# Side-chain changes in a minibinder against a methyltransferase small domain-containing protein

The surface covered by the binder runs along a largely hydrophobic helix near the target's N terminus and extends onto neighbouring strands and loops. The target is a methyltransferase small domain-containing protein from the Bacteroidota/Chlorobiota group, and the binder has 64 residues and three helices. All structures and binding effects described here are computed predictions rather than measurements.

Target sequence: MKKSPFKSLAFRILHPLSENYLSKERSYSYKGITVTVFPGVFHPGFFFSTKILLKYLEKVELTKKYVLELGAGTGLISIFAAKRGGFVTASDISLTAVYNIEKNVKMTDANVEVVHSDLFDDIPIRRYDYIIINPPYYKKTPSSEKEFAWFGGDDFQYFRKLFTQLGNNIYENTNVIMVLSDEADLEMIKSIAVEYKFLMKEVFHKKIWSENHFIYNIKSTEAL

Starting binder, the initial running best: MSEERVQQLRKELQQLGVTPAFTDYVVDSMRKLNQYIADGDDAKFQKTYEDLFDNWEKYHNEHM

Predicted structure:
Amino acid sequence: MKKSPFKSLAFRILHPLSENYLSKERSYSYKGITVTVFPGVFHPGFFFSTKILLKYLEKVELTKKYVLELGAGTGLISIFAAKRGGFVTASDISLTAVYNIEKNVKMTDANVEVVHSDLFDDIPIRRYDYIIINPPYYKKTPSSEKEFAWFGGDDFQYFRKLFTQLGNNIYENTNVIMVLSDEADLEMIKSIAVEYKFLMKEVFHKKIWSENHFIYNIKSTEAL
Amino acid sequence: MSEERVQQLRKELQQLGVTPAFTDYVVDSMRKLNQYIADGDDAKFQKTYEDLFDNWEKYHNEHM
Repeated sequence: MKKSPFKSLAFRILHPLSENYLSKERSYSYKGITVTVFPGVFHPGFFFSTKILLKYLEKVELTKKYVLELGAGTGLISIFAAKRGGFVTASDISLTAVYNIEKNVKMTDANVEVVHSDLFDDIPIRRYDYIIINPPYYKKTPSSEKEFAWFGGDDFQYFRKLFTQLGNNIYENTNVIMVLSDEADLEMIKSIAVEYKFLMKEVFHKKIWSENHFIYNIKSTEAL
Repeated sequence: MSEERVQQLRKELQQLGVTPAFTDYVVDSMRKLNQYIADGDDAKFQKTYEDLFDNWEKYHNEHM
């Protein structure tokens, strides 16, 4: 599907502005929570996935629930979950993000455990009630070595590793929540999920800029 | 934001059939955003950026 010229113009104008803005440490606020955003860390205000996840979590009872966030960025979602009574572990593969989360956890006095980990590689073994995933949407071939480390590649290596490791971390009552847009190859990701014996069930949909955004609940098909 | 960039932006918006009123709003918003970057005013940047993005989306949905 070809992108709208109007949407393309908006991105062409706003993207350089956001790059200039993001070259320095900034702050961002969501409903009384203020976080610092380090350069190079996913800014929660410039991508719809963060707000979509936050709005979903506002409707969920997190009191005394174990919550894991994979790819936590600034930690905003993890801090929000902790302030709503969750026992939260926030993880990221980027050490810069880990330092950013640690700073924000301290600043907000939130009870969040911070872990440097590639997906589940170094995550404490625990029965999590919620696993929150905001995966990389980048579809293009990386133009730098940093992009290679984060890009899923031609064979969707990020999702294959994710689904492999989920098999060892999902229980009957585990809610795995993943946000994706139709800029991702949704049909291929769903097909890979089936290959690893998971089903991605749509639980939320919102259209923004003629682009569809979804939250999926990921369920094991083997326990059924 | 230079007057050359402003003129180019107005031309591109006009070529897409955008109304003069919305074009003025976009230009004004872009000038404010550049000022707030220079000022280091994250709160005003955030509000103006979010308003611009939401209103641009709304315009797109109503006119596309």

## 1. Positions 57 and 59

Asparagine in place of Glu57, with phenylalanine in place of Tyr59, leaves the score about level with the starting binder's. Both sit in binder helix 3. Asparagine keeps the hydrogen bond to the backbone of target Trp209 but loses contact with Ile208. Phenylalanine still meets target Phe6, suggesting that the tyrosine hydroxyl is dispensable.

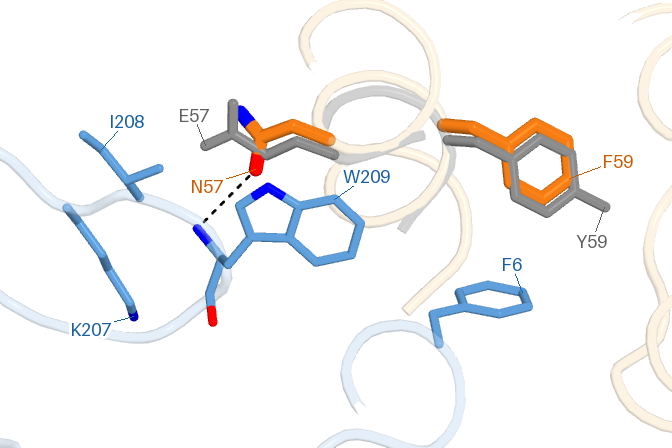
Asparagine in place of Glu57 and phenylalanine in place of Tyr59, with old side chains gray, new ones orange, and target Phe6, Ile208 and Trp209 blue. Dashes in these pictures mark polar contacts in a single prediction; the text counts only contacts that most of the models share.

## 2. Position 45

With leucine in place of Phe45 in helix 3, the candidate is inferior by the score. The phenylalanine ring lies against target Leu17, Tyr21 and Phe46, whereas leucine reaches only Tyr21. Poorer filling of this hydrophobic patch may explain the setback in this background.

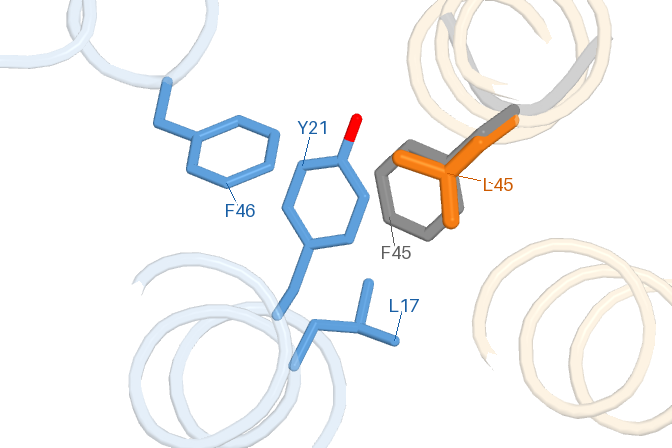
Leucine in place of Phe45, beside target Leu17, Tyr21 and Phe46.

## 3. Position 49

Isoleucine in place of Tyr49 in helix 3 makes little difference to the score. Contact with target Leu14 survives and that with Phe46 disappears, so an aliphatic side chain seems adequate here.

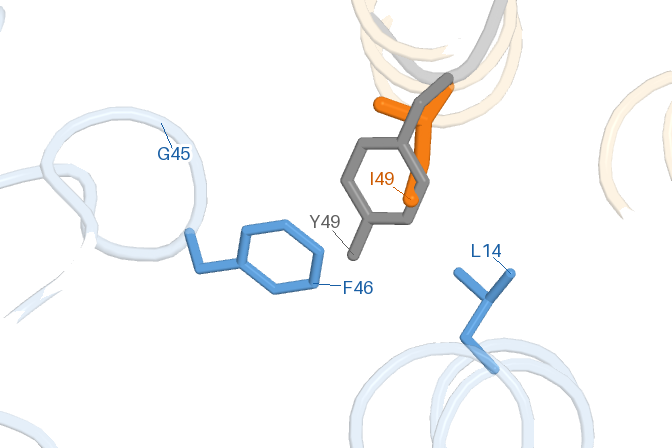
Isoleucine in place of Tyr49, with target Leu14, Gly45 and Phe46.

## 4. Position 57

A candidate carrying glutamine in place of Glu57 is comparable to the running best. The amide preserves the packing against target Ile208 and Trp209 and the bond to the latter's backbone, implying that the negative charge is unnecessary.

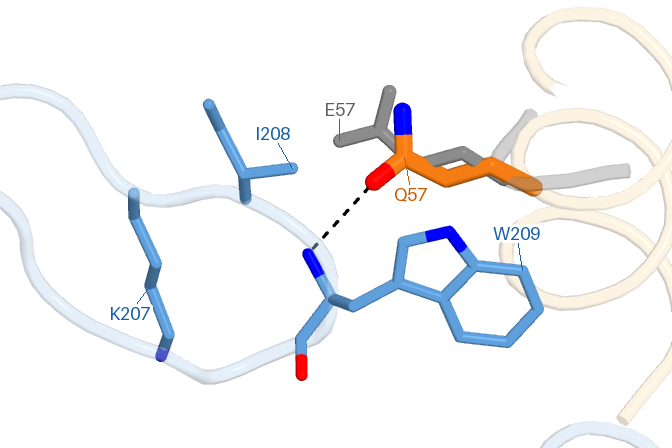
Glutamine in place of Glu57, near target Lys207, Ile208 and Trp209.

## 5. Position 30

The score is essentially unchanged by glutamine in place of Met30 in helix 2. Methionine rests on target Ile13 and Leu17, which the polar glutamine only grazes. Binder Ile37 and Phe45 also lose contact with Leu17, apparently at little cost.

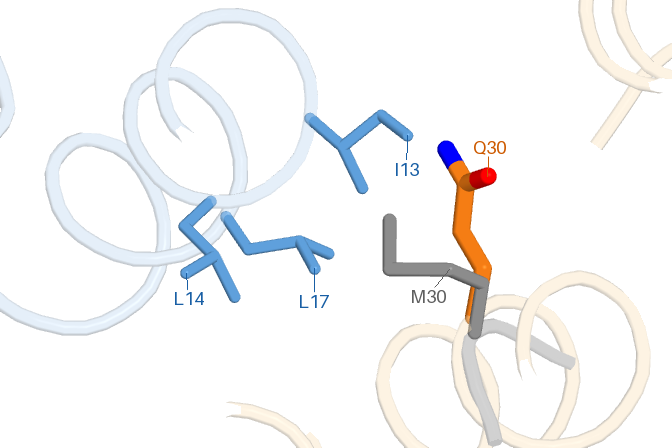
Glutamine in place of Met30, alongside target Ile13, Leu14 and Leu17.

## 6. Position 42

Leucine in place of Asp42 in helix 3 is far inferior by the score, and the starting binder remains the running best. Aspartate forms a salt bridge with target Arg26 and hydrogen bonds with Tyr21 and Ser27, including the serine backbone. Leucine's side chain can supply none of these, a likely cause, although this candidate cannot be placed reliably on the target.

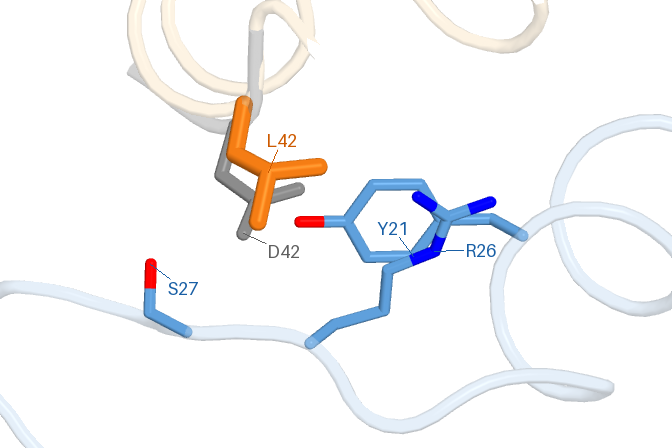
Leucine in place of Asp42, with target Tyr21, Arg26 and Ser27.

## 7. Positions 56 and 60

Methionine in place of Trp56, together with tyrosine in place of His60, is superior by the score, and both helix 3 changes are carried forward. Methionine retains tryptophan's contacts with target Phe6, Ala10 and Trp209 but gives up Leu9 and Ile13. Like histidine, tyrosine meets target Phe6 and Trp209, but it also reaches Lys7 and hydrogen-bonds to Ser210 instead of Ser4. Its longer reach may help, though neither change is tested alone.

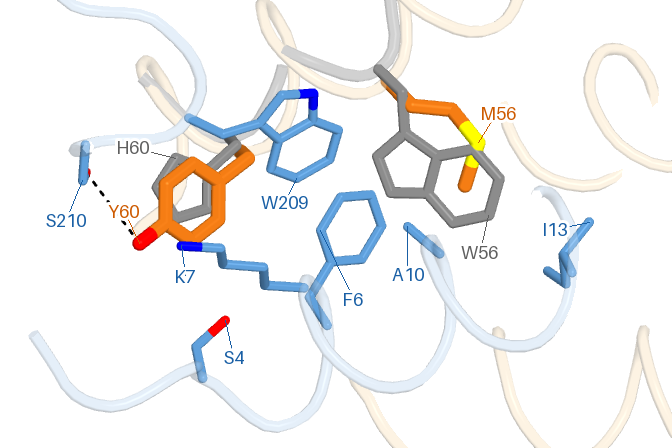
Methionine in place of Trp56 and tyrosine in place of His60, among target Phe6, Lys7, Ala10, Trp209 and Ser210.

## 8. Positions 34 and 42

Against the new running best, aspartate in place of Asn34 with alanine in place of Asp42 is inferior by the score. Position 34, in helix 2, only skims target Leu17 in either form. Alanine loses the polar bonds to target Tyr21, Arg26 and Ser27, plausibly the greater cost, although the effects are not separated.

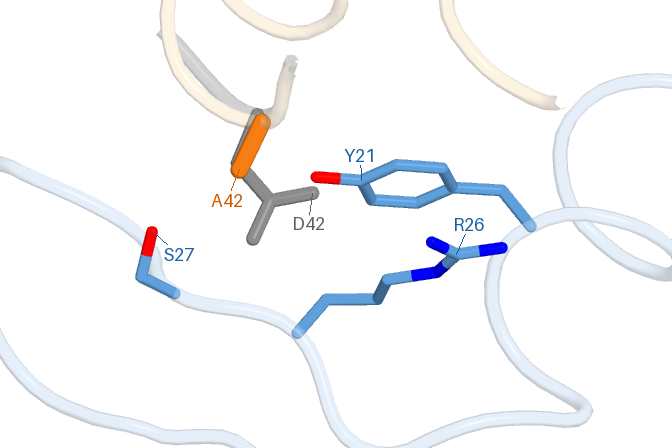
Alanine in place of Asp42, near target Tyr21, Arg26 and Ser27.

## 9. Positions 45 and 49

Combining tyrosine in place of Phe45 with lysine in place of Tyr49 gives an inferior candidate by the score. Position 45 still contacts target Tyr21 and Phe46. Lysine keeps target Phe46 and gains a hydrogen bond to the Gly45 backbone, but leaves Leu14. Added polarity in this hydrophobic region, from either change, may be responsible.

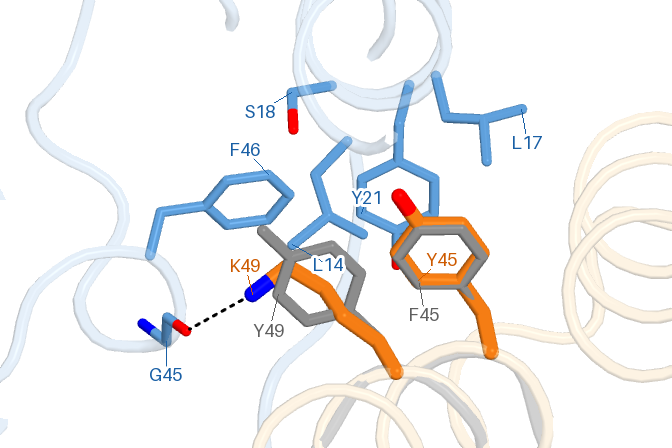
Tyrosine in place of Phe45 and lysine in place of Tyr49, with target Leu14, Tyr21, Gly45 and Phe46.

## 10. Positions 42 and 53

With tyrosine in place of Asp42 and serine in place of Phe53, the candidate is far inferior by the score. Tyrosine trades the aspartate's polar network for simple contact with target Ser27. Further along helix 3, serine keeps target Leu14 but loses Ile208 and Trp209. Both losses could contribute.

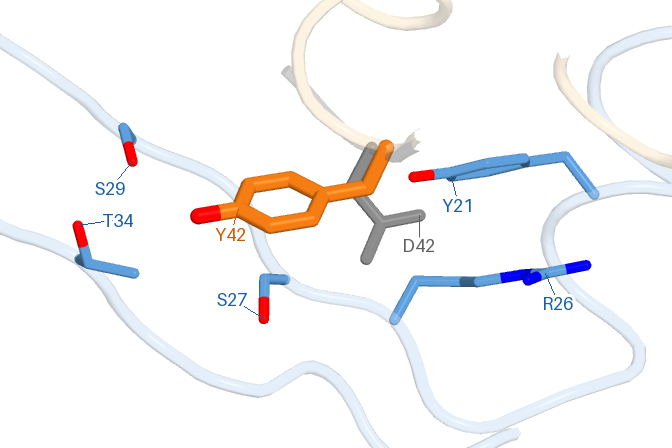
Tyrosine in place of Asp42, beside target Tyr21, Arg26 and Ser27.

## 11. Position 57

Arginine in place of Glu57 proves inferior by the score. It still lies against target Ile208 and Trp209 but lacks the backbone hydrogen bond, and binder Tyr60 loses its links to target Lys7 and Ser210. The tolerated asparagine and glutamine both keep that backbone bond, which suggests that it matters.

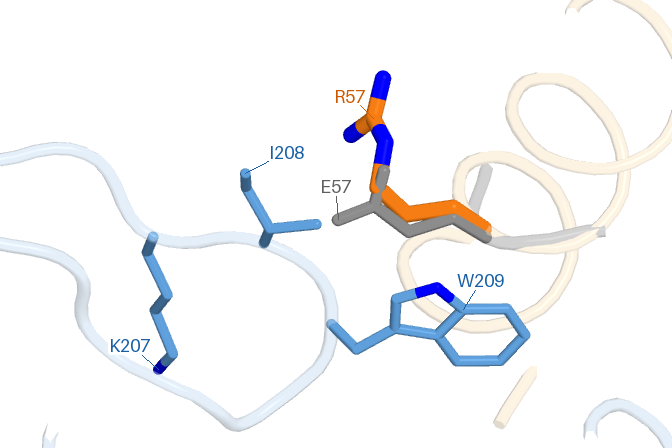
Arginine in place of Glu57, with target Lys207, Ile208 and Trp209.

## 12. Position 12

Leucine in place of Glu12 in helix 1 roughly ties with the running best and is not retained. Packing against target Leu9 persists while the salt bridge to Arg12 vanishes, so this charge pair appears expendable.

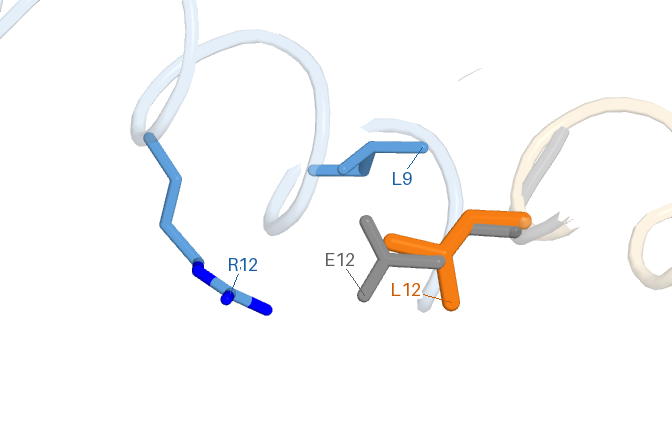
Leucine in place of Glu12, near target Leu9 and Arg12.

## 13. Positions 37 and 52

Valine in place of Ile37 and lysine in place of Leu52 together leave the score much the same. In helix 2, valine keeps target Tyr21 but loses Asn20, and in helix 3, lysine gives up target Leu14 without finding a stable partner. The binder shifts, with helix 1 gaining contacts at target Ile13 and Pro16 and shedding others at Pro5 and Phe6, which may balance out.

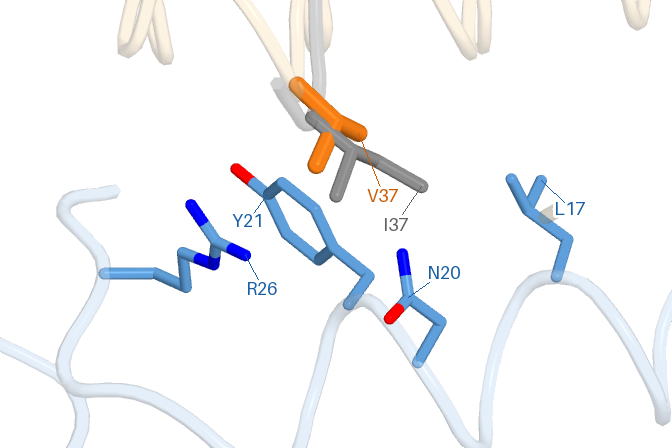
Valine in place of Ile37, alongside target Leu17, Asn20 and Tyr21.

## 14. Position 45

Valine in place of Phe45 is on a par with the running best, which keeps phenylalanine. Valine touches target Tyr21 but not Phe46, just as the inferior leucine does, so local contacts do not explain the difference. The background now differs, and contacts regained by binder Ile37 with target Leu17, and by binder position 56 with target Ile13, may compensate.

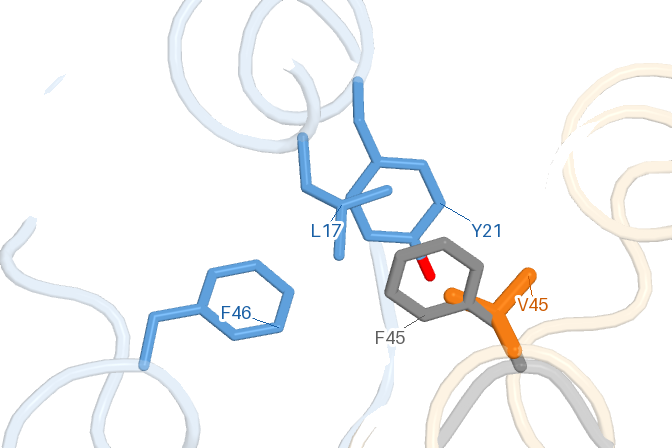
Valine in place of Phe45, with target Leu17, Tyr21 and Phe46.

## 15. Position 46

Methionine in place of Gln46 in helix 3 is superior by the score and joins the running best. Glutamine contacts target Tyr28 and hydrogen-bonds to the Ser29 backbone. Methionine forgoes that bond but nestles among target Tyr28, His43, Gly45 and Phe46. Broader packing by a flexible, nonpolar side chain probably outweighs the loss.

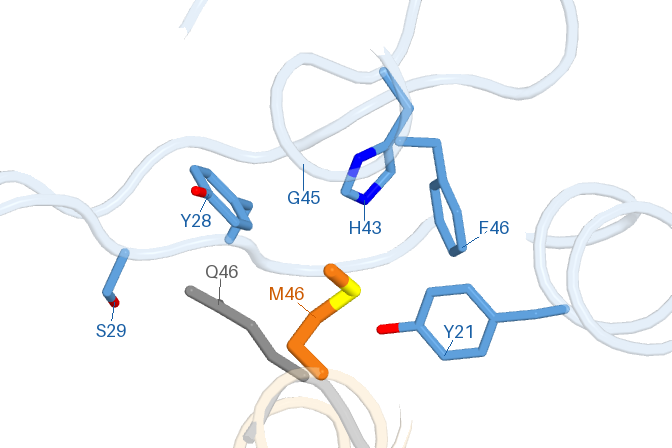
Methionine in place of Gln46, among target Tyr28, His43, Gly45 and Phe46.

## 16. Position 9

With phenylalanine in place of Leu9 in binder helix 1, the candidate is superior by the score and becomes the running best. The ring keeps leucine's contacts with target Leu9 and Ile13 and adds Arg12. Binder Met1 and Leu13 also gain contacts along the same target helix, so fuller coverage is a plausible explanation.

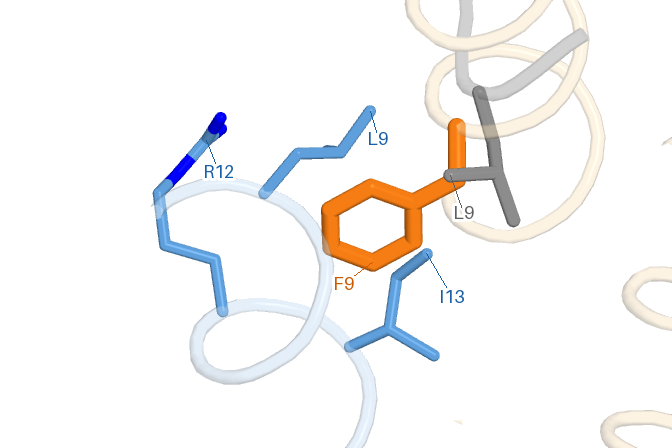
Phenylalanine in place of binder Leu9, beside target Leu9, Arg12 and Ile13.

## The overall best and what the target favors

The overall best carries Phe9, Met46, Met56 and Tyr60. It is far superior to the starting binder by the score, and its interface is predicted with confidence.

Final binder sequence: MSEERVQQFRKELQQLGVTPAFTDYVVDSMRKLNQYIADGDDAKFMKTYEDLFDNMEKYYNEHM

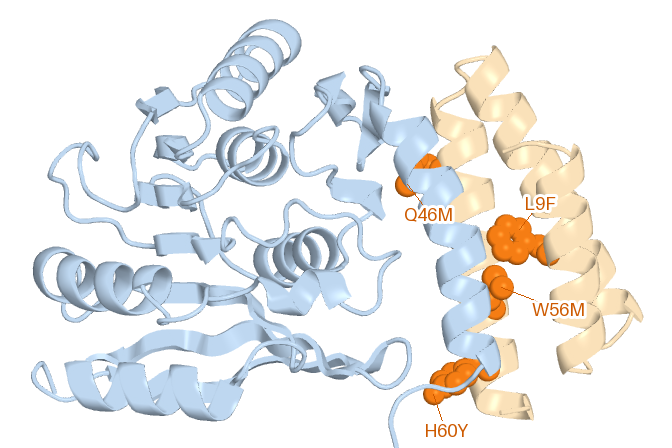
The final complex, with the target pale blue, the binder pale orange and side chains that differ from the start as orange spheres.

The predictions favor broad hydrophobic coverage held by specific polar bonds. Binder position 42 is best kept as aspartate, facing target Tyr21, Arg26 and Ser27. Position 57 suits a side chain that bonds to the backbone of target Trp209, whether glutamate or an amide.

For packing, they favor phenylalanine at binder position 9 against the target's N-terminal helix, methionine at 46 beside target Tyr28 and Phe46, and the pairing of Met56 and Tyr60 around target Phe6 and Trp209. Binder positions 12, 30, 37, 52 and 59 tolerate the changes tried, and 49 accepts isoleucine.

The predictions argue against replacing Asp42 and against arginine at 57, leucine at 45, or Tyr45 combined with Lys49. Serine at 53 also warrants caution, although it is tested only alongside the loss of Asp42.